Mutating a minibinder against superoxide reductase

The target is a bacterial superoxide reductase: MPDRRTFLKSSFAAAAAALMGTGSAEAADSSLLGSVVYTAEHPGKWTQKEGSHAPVITVEGNTVKVQTNHPMTEKHFVVRHTLVLADGVVQGSRTFNAGDPEAVSTYELPEGYTGVVIATSFCNLHDLWLTETRI

The starting binder is: GSEDFFRVLDRLAEKIESTSDPREIAALMREFTRLASRETRKGKLSRREREAFERALDRFEEAEVALLLAIRS

Modelled complex:
Amino acid sequence: MPDRRTFLKSSFAAAAAALMGTGSAEAADSSLLGSVVYTAEHPGKWTQKEGSHAPVITVEGNTVKVQTNHPMTEKHFVVRHTLVLADGVVQGSRTFNAGDPEAVSTYELPEGYTGVVIATSFCNLHDLWLTETRI
Amino acid sequence: GSEDFFRVLDRLAEKIESTSDPREIAALMREFTRLASRETRKGKLSRREREAFERALDRFEEAEVALLLAIRS
Repeated sequence: MPDRRTFLKSSFAAAAAALMGTGSAEAADSSLLGSVVYTAEHPGKWTQKEGSHAPVITVEGNTVKVQTNHPMTEKHFVVRHTLVLADGVVQGSRTFNAGDPEAVSTYELPEGYTGVVIATSFCNLHDLWLTETRI
Repeated sequence: GSEDFFRVLDRLAEKIESTSDPREIAALMREFTRLASRETRKGKLSRREREAFERALDRFEEAEVALLLAIRS
């Protein structure tokens, strides 16, 4: 399983670039925002849902907190957070239960890390949201 | 029932591993989420069902990273 997971990460990244074409993949970045993946700046069809779906990143020292200000009910909840660093490195993820009191997760960065930090927040009704910051 | 849940999870995970089209990935993620929401409404997932669901989410995580890399390129 670990070998397959590592292989699949490489395969997905290579396949995404190959199938979209080198030029097409590079040209498609902004067209995905607001249509496939959502942000506070690009809510697409989810206008007015930004405050409850775009994750909030708080960095304190080497600790990153990700919070989605969303109710957690059986019909409507945040399913999962993922923290992604530079070069697509997944620092960690948290899968929630609908009964969890809040959609909050924390992560420890590699010592001395600088660069992009992307948090994703996956809602069971309103798709995948992301927020990016740079350390 | 439970067998349908596992079979559908397996099918979705297999499809997500065979595609790199961002729009298809997003559609599959929505299908996966609707399955989980439906099973939550029936009652709490069993331990086996929860573990299978979390493993399937791990397989979707790789597609999610591919989307993020495409957006940033």

Every structure and binding effect described here is predicted by computer, not measured.

1. The first round applies E61D/E64Q/R72A to the binder's third helix. Glu61 forms salt bridges with target Arg5 and Arg80, Glu64 hydrogen-bonds to target Thr120, and Arg72 pairs with target Glu132 but lies near target Arg134. Predicted binding is much stronger, and this design becomes the template, the best so far and the base for further mutations. In a shifted pose, Asp61 keeps the Arg80 bridge and adds hydrogen bonds to target Thr82 and Ser93, Gln64 keeps its bond, and Ala72 meets target Ala14 and Ala15. A better-fitting acid and less charge repulsion may both help.

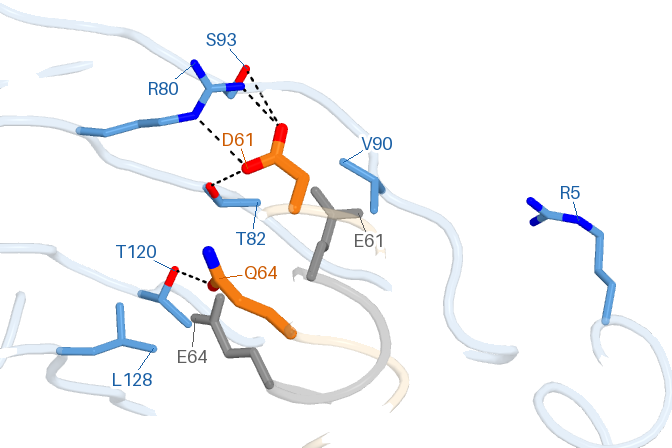
E61D/E64Q near target Arg80, Thr82, Ser93 and Thr120, with old side chains gray, new ones orange and target residues blue. In every panel, a dashed line is a polar contact in that particular model; the text follows the consensus of the predictions, so the two can differ.

2. Next comes P22Y/D58Q. Pro22, in the second helix, grazes target Leu32, while Asp58 forms a salt bridge with target Arg80. The modelled interaction gets weaker, so the template stays. Tyr22 rests against Leu32, but Gln58 hardly reaches Arg80. The added packing probably cannot repay the lost charge pair.

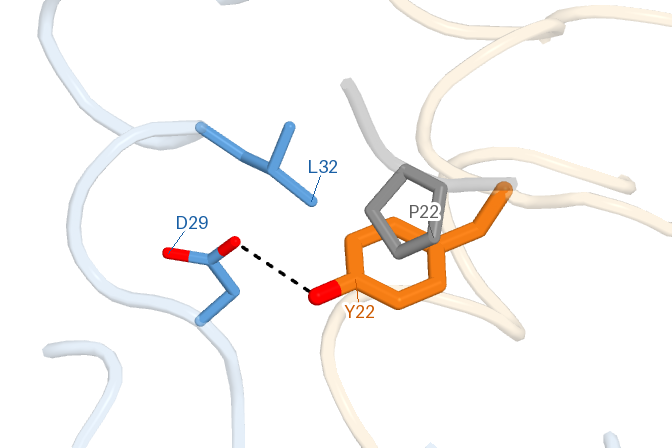
P22Y beside target Asp29 and Leu32.

3. E62Y/L68I changes Glu62, which only brushes target Val90, and Leu68, which sits against target Phe12, Ile118 and Leu130. The pair is predicted to be beneficial and joins the template. Tyr62 makes fuller contact with Val90, Ile68 keeps the same partners, and binder Pro22 and Ile25 settle against target Leu32. An aromatic ring plausibly suits the nonpolar valine better than an acid does, though neither mutation is tested alone.

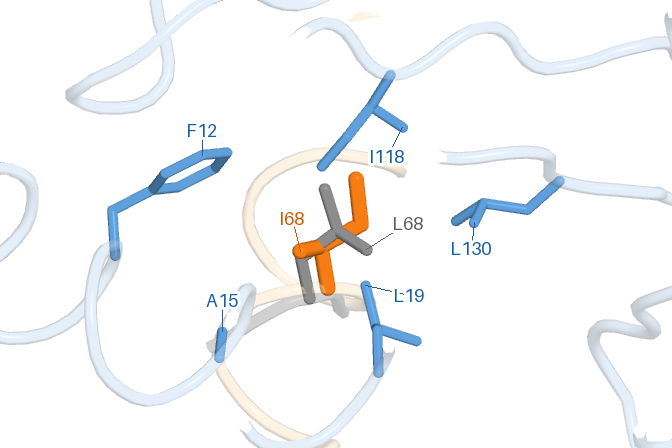
L68I among target Phe12, Ile118 and Leu130.

4. In T33M/K42T/L57Q, Thr33 starts out touching target Phe122 and hydrogen-bonding to target Asp127, Lys42 skims target Lys75, and Leu57 lies against target Arg80. Predicted binding is much weaker, and nothing is kept. Met33 retains Phe122 but loses the hydrogen bond, Thr42 has no lasting contact, and Gln57 adds a bond to target Thr95. The second helix also loses contacts with target Asp29, Leu32 and Val36, so the longer methionine may be unseating it.

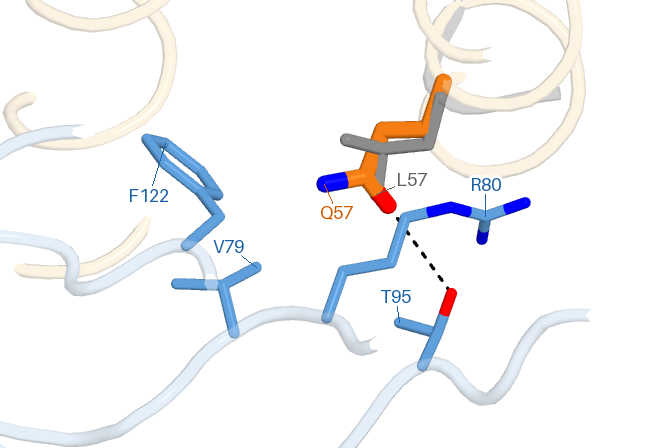
L57Q with target Val79, Arg80, Thr95 and Phe122.

5. T40L/D58R/S73Q replaces Thr40, hydrogen-bonded to target Asn124, Asp58, paired with target Arg80, and the terminal Ser73, at the fringe of target Asp29. The set is predicted to be strongly deleterious and is dropped. Leu40 trades its bond for contact with target Phe77, Val79 and Thr95, while Arg58 and Gln73 make only glancing contacts. Putting a positive charge where an acid paired with Arg80 is a likely cost.

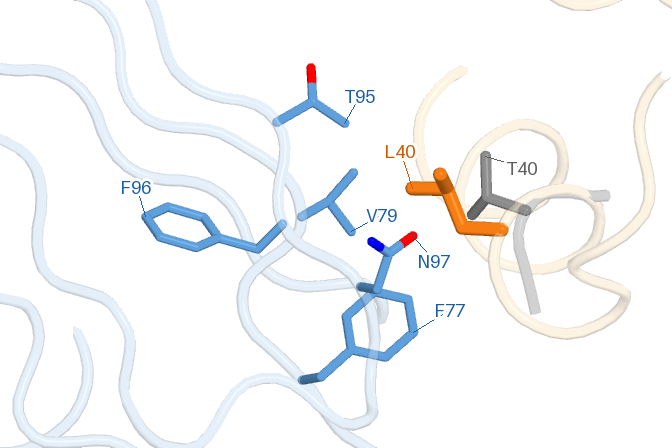
T40L near target Phe77, Val79 and Thr95, with the old binder laid onto the new pose.

6. T33M/S37G/T40L alters one face of the second helix, where Thr33 hydrogen-bonds to target Asp127, and Ser37 and Thr40 to target Asn124. The modelled interaction gets far weaker, leaving the template unchanged. All three bonds disappear, although Met33 touches target Phe122, Asp127 and Leu128, and Leu40 reaches target Phe77 and Val79. This polar target loop seems to prefer small hydroxyl side chains, and glycine may also destabilize the helix.

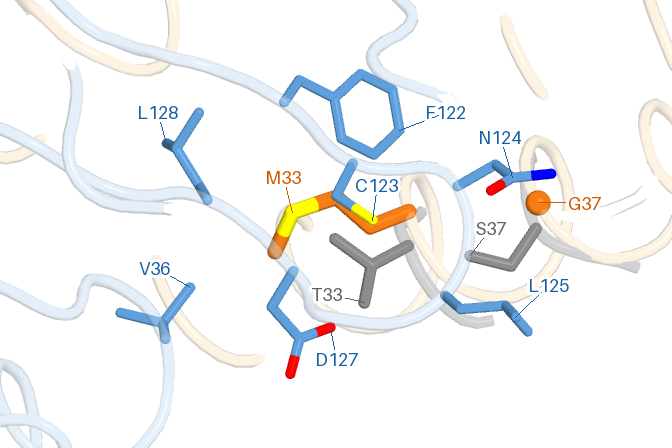
T33M/S37G beside target Phe122, Asn124 and Asp127.

7. Y62F/I68L revisits Tyr62, against target Val90, and Ile68, against target Phe12, Ile118 and Leu130. Predicted binding falls sharply, and the template stands. Phe62 lies against target Arg4 and Leu8 instead, and Leu68 keeps only Leu130. Leucine reached all three partners before round 3, in a design that trails the template by less, so phenylalanine at position 62 probably contributes to the loss.

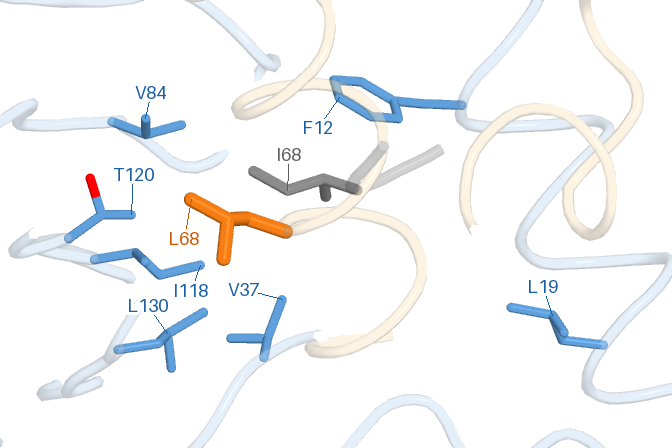
I68L amid target Phe12, Ile118 and Leu130.

8. T33M/T40L/L57Q recombines earlier mutations at Thr33, Thr40 and Leu57, whose target partners include Asp127, Asn124 and Arg80, respectively. The combination is predicted to be highly deleterious and is set aside. The pose moves, with Met33 touching target Val79, Arg80 and Phe122, and both Leu40 and Gln57 reaching target Thr95. Again, new contacts apparently fail to replace the threonines' hydrogen bonds.

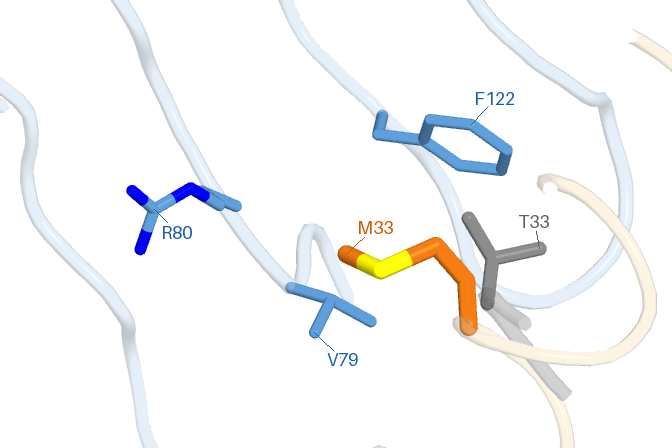
T33M near target Val79, Arg80 and Phe122, with the old binder overlaid on the new pose.

9. L57A/V65I/I68L reshapes nonpolar residues of the third helix. Leu57 touches target Arg80, Val65 meets target Val84 and Gly88, and Ile68 contacts target Phe12, Ile118 and Leu130. Much weaker predicted binding rules the set out. Ala57 still reaches Arg80, but Ile65 switches to target Leu8 and Phe12, and Leu68 loses Leu130. Shape appears to matter here as well as hydrophobicity.

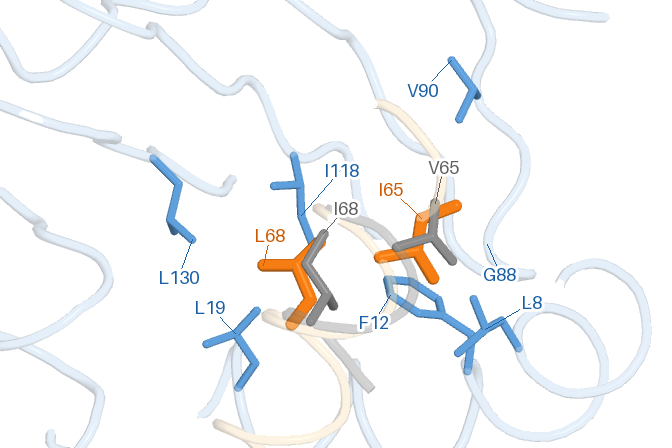
V65I/I68L with target Leu8, Phe12, Gly88, Ile118 and Leu130.

10. A26N/A72K enlarges two alanines. Ala26 lightly touches target Ser31, Leu32 and Val36, and Ala72 sits against target Ala14 and Ala15. The modelled interaction gets weaker, and both alanines stay. In a shifted pose, Asn26 remains marginal, while Lys72 pairs with target Glu132 near target Arg134. This recreates the mixed charge environment of the original Arg72, which may be less favorable than alanine's close fit.

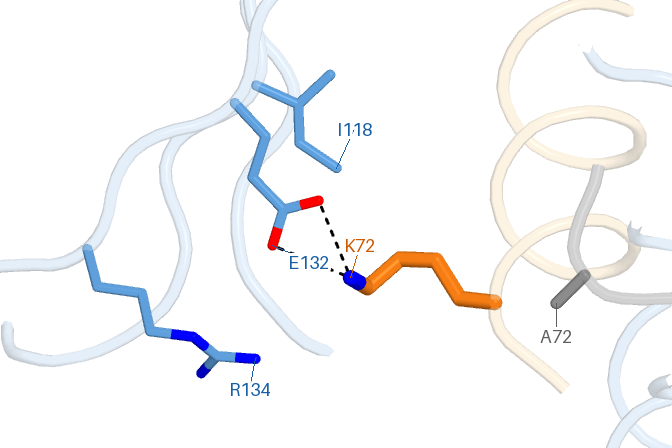
A72K near target Ile118, Glu132 and Arg134, with the old binder superimposed on the new pose.

11. R30K/D58E/A72K acts on Arg30, next to target Val36, Asp58, bridged to target Arg80, and Ala72, beside target Ala14 and Ala15. Predicted binding is far weaker, so the template holds. Lys30 keeps its contact, but the pose changes, Glu58 pairs with target Arg5 instead, and Lys72 reaches target Ile118 and Glu132. Keeping the charge at position 58 may not suffice if its partner changes.

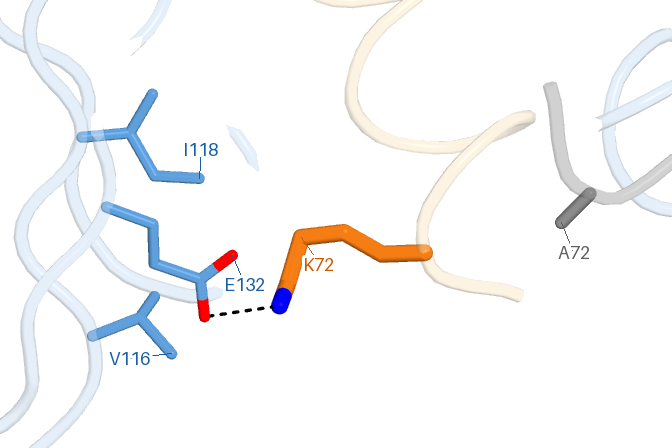
A72K with target Val116, Ile118 and Glu132, the old binder laid onto the new pose.

12. With I25V/F32Y/R50K, the residues replaced are Ile25, against target Leu32, Phe32, against target Phe122, and Arg50, just within reach of target Asn97. The mutations are predicted to be deleterious and are discarded. Val25 only grazes Leu32, neither Tyr32 nor Lys50 holds a contact, and binder Thr33 loses its bond to target Asp127. The shorter valine and the ring's added hydroxyl may both loosen the second helix's fit.

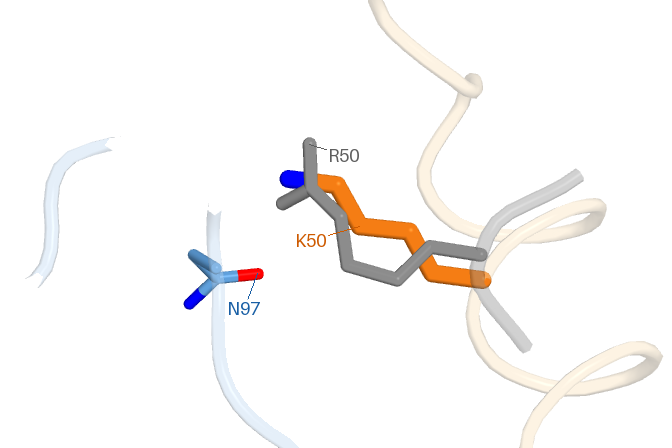
R50K beside target Asn97.

13. P22S/R41Q/E54T spans both contacting helices. Pro22 touches target Asp29 and Leu32, Arg41 bonds to the backbone of target Lys75, and Glu54 engages target Arg80 and Thr95. The change is predicted to be roughly neutral, and the template is retained. Ser22 hydrogen-bonds to Asp29, Gln41 touches only target Leu125, and Thr54 has no stable partner. Either the lost bonds matter little or the new one offsets them.

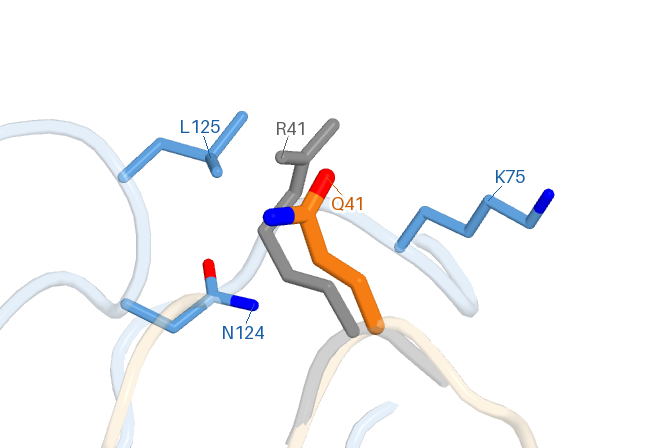
R41Q near target Lys75, Asn124 and Leu125.

14. P22N/F32H puts polar residues in place of Pro22, beside target Asp29 and Leu32, and Phe32, beside target Phe122. The modelled interaction gets much weaker, and neither is adopted. Asn22 keeps only Leu32, His32 disengages, and binder Thr33 and Arg41 lose hydrogen bonds. Together with round 12, this suggests that a nonpolar ring at position 32 helps seat the helix.

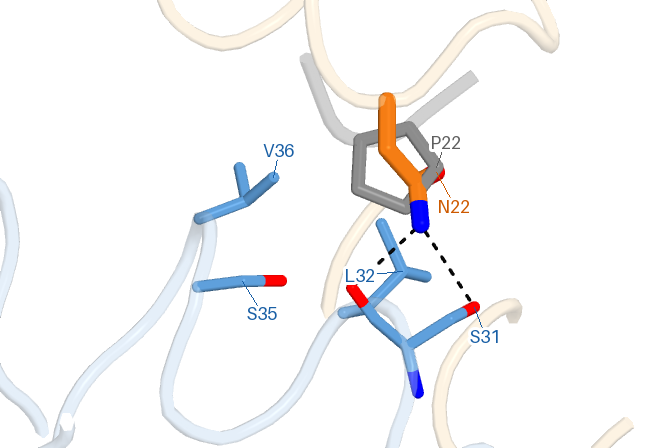
P22N near target Ser31, Leu32, Ser35 and Val36, with the old binder overlaid on the new pose.

15. K42L/F53H/L57F swaps Lys42, which skims target Lys75, Phe53, which covers target Val79, and Leu57, which leans on target Arg80. Predicted binding weakens greatly, and the template carries on. Leu42 and His53 make no persistent contact, while Phe57 stays on Arg80. Losing the hydrophobic contact with Val79 is a plausible cause, as is extra bulk at position 57.

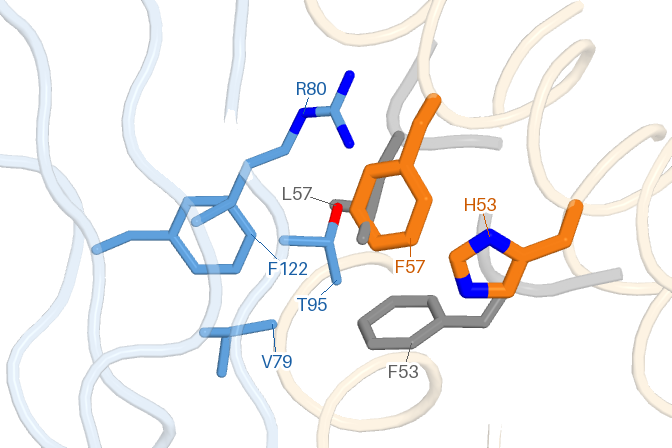
F53H/L57F with target Val79, Arg80, Thr95 and Phe122.

16. I68E/I71A replaces Ile68, among target Phe12, Ile118 and Leu130, and Ile71, among target Leu19, Ala28 and Leu32. The pair is predicted to be strongly deleterious and is not kept. The binder repositions, with Glu68 against target Phe7 and Ala71 against target Ser11, Ala14 and Ala15. The hydrophobic patch probably cannot accommodate a charge, and alanine may be too small to fill isoleucine's place.

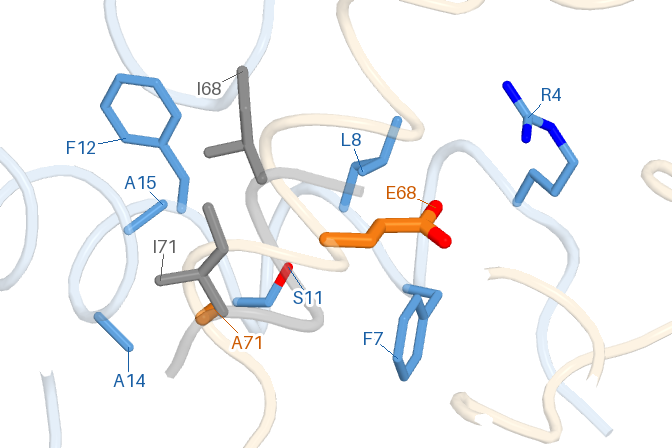
I68E/I71A near target Phe7, Ser11, Phe12, Ala14 and Ala15.

The best design is the template from round 3, carrying E61D/E62Y/E64Q/L68I/R72A, with a confidently modelled interface and much stronger predicted binding than the start. Its sequence is: GSEDFFRVLDRLAEKIESTSDPREIAALMREFTRLASRETRKGKLSRREREAFERALDRFDYAQVALILAIAS

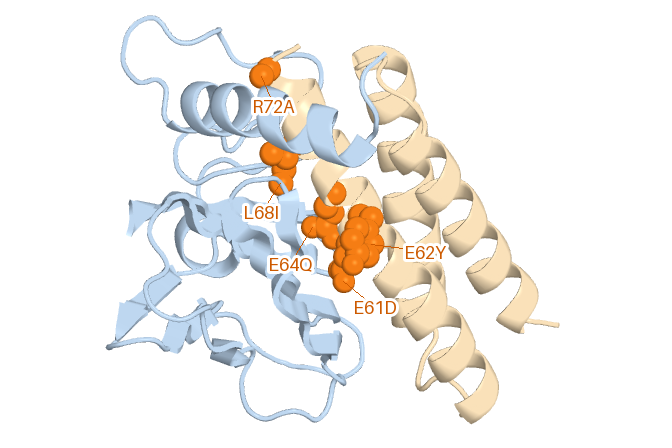
The final complex, with the target pale blue, the binder pale orange and side chains that differ from the start as orange spheres.

The predictions favor a binder that grips this target with two helices, although grouped mutations leave each position's role an inference. On the third helix, they favor short acids at 58 and 61 for target Arg80, with Asp61 also bonding to target Thr82 and Ser93, and Gln64 to target Thr120. Binder Phe53, Leu57, Tyr62 and Val65 supply the surrounding packing. Toward the helix's end, Ile68 and Ile71 fill hydrophobic patches, and a small Ala72 fits against the target's alanines.

On the second helix, the predictions favor Ile25 against target Leu32, Phe32 against target Phe122, and small hydroxyl side chains at 33, 37 and 40 for target Asp127 and Asn124. Binder positions 22, 41 and 54 look more tolerant, at least in one combination.

They disfavor replacing those hydroxyls with larger nonpolar groups, breaking the pairing of Asp58 with target Arg80, putting more polar rings at 32 or 53, and placing an acid at 68 or a long basic residue at 72. Even conservative swaps at 62, 65 and 68 accompany much weaker predicted binding, so side-chain shape deserves as much care as chemistry.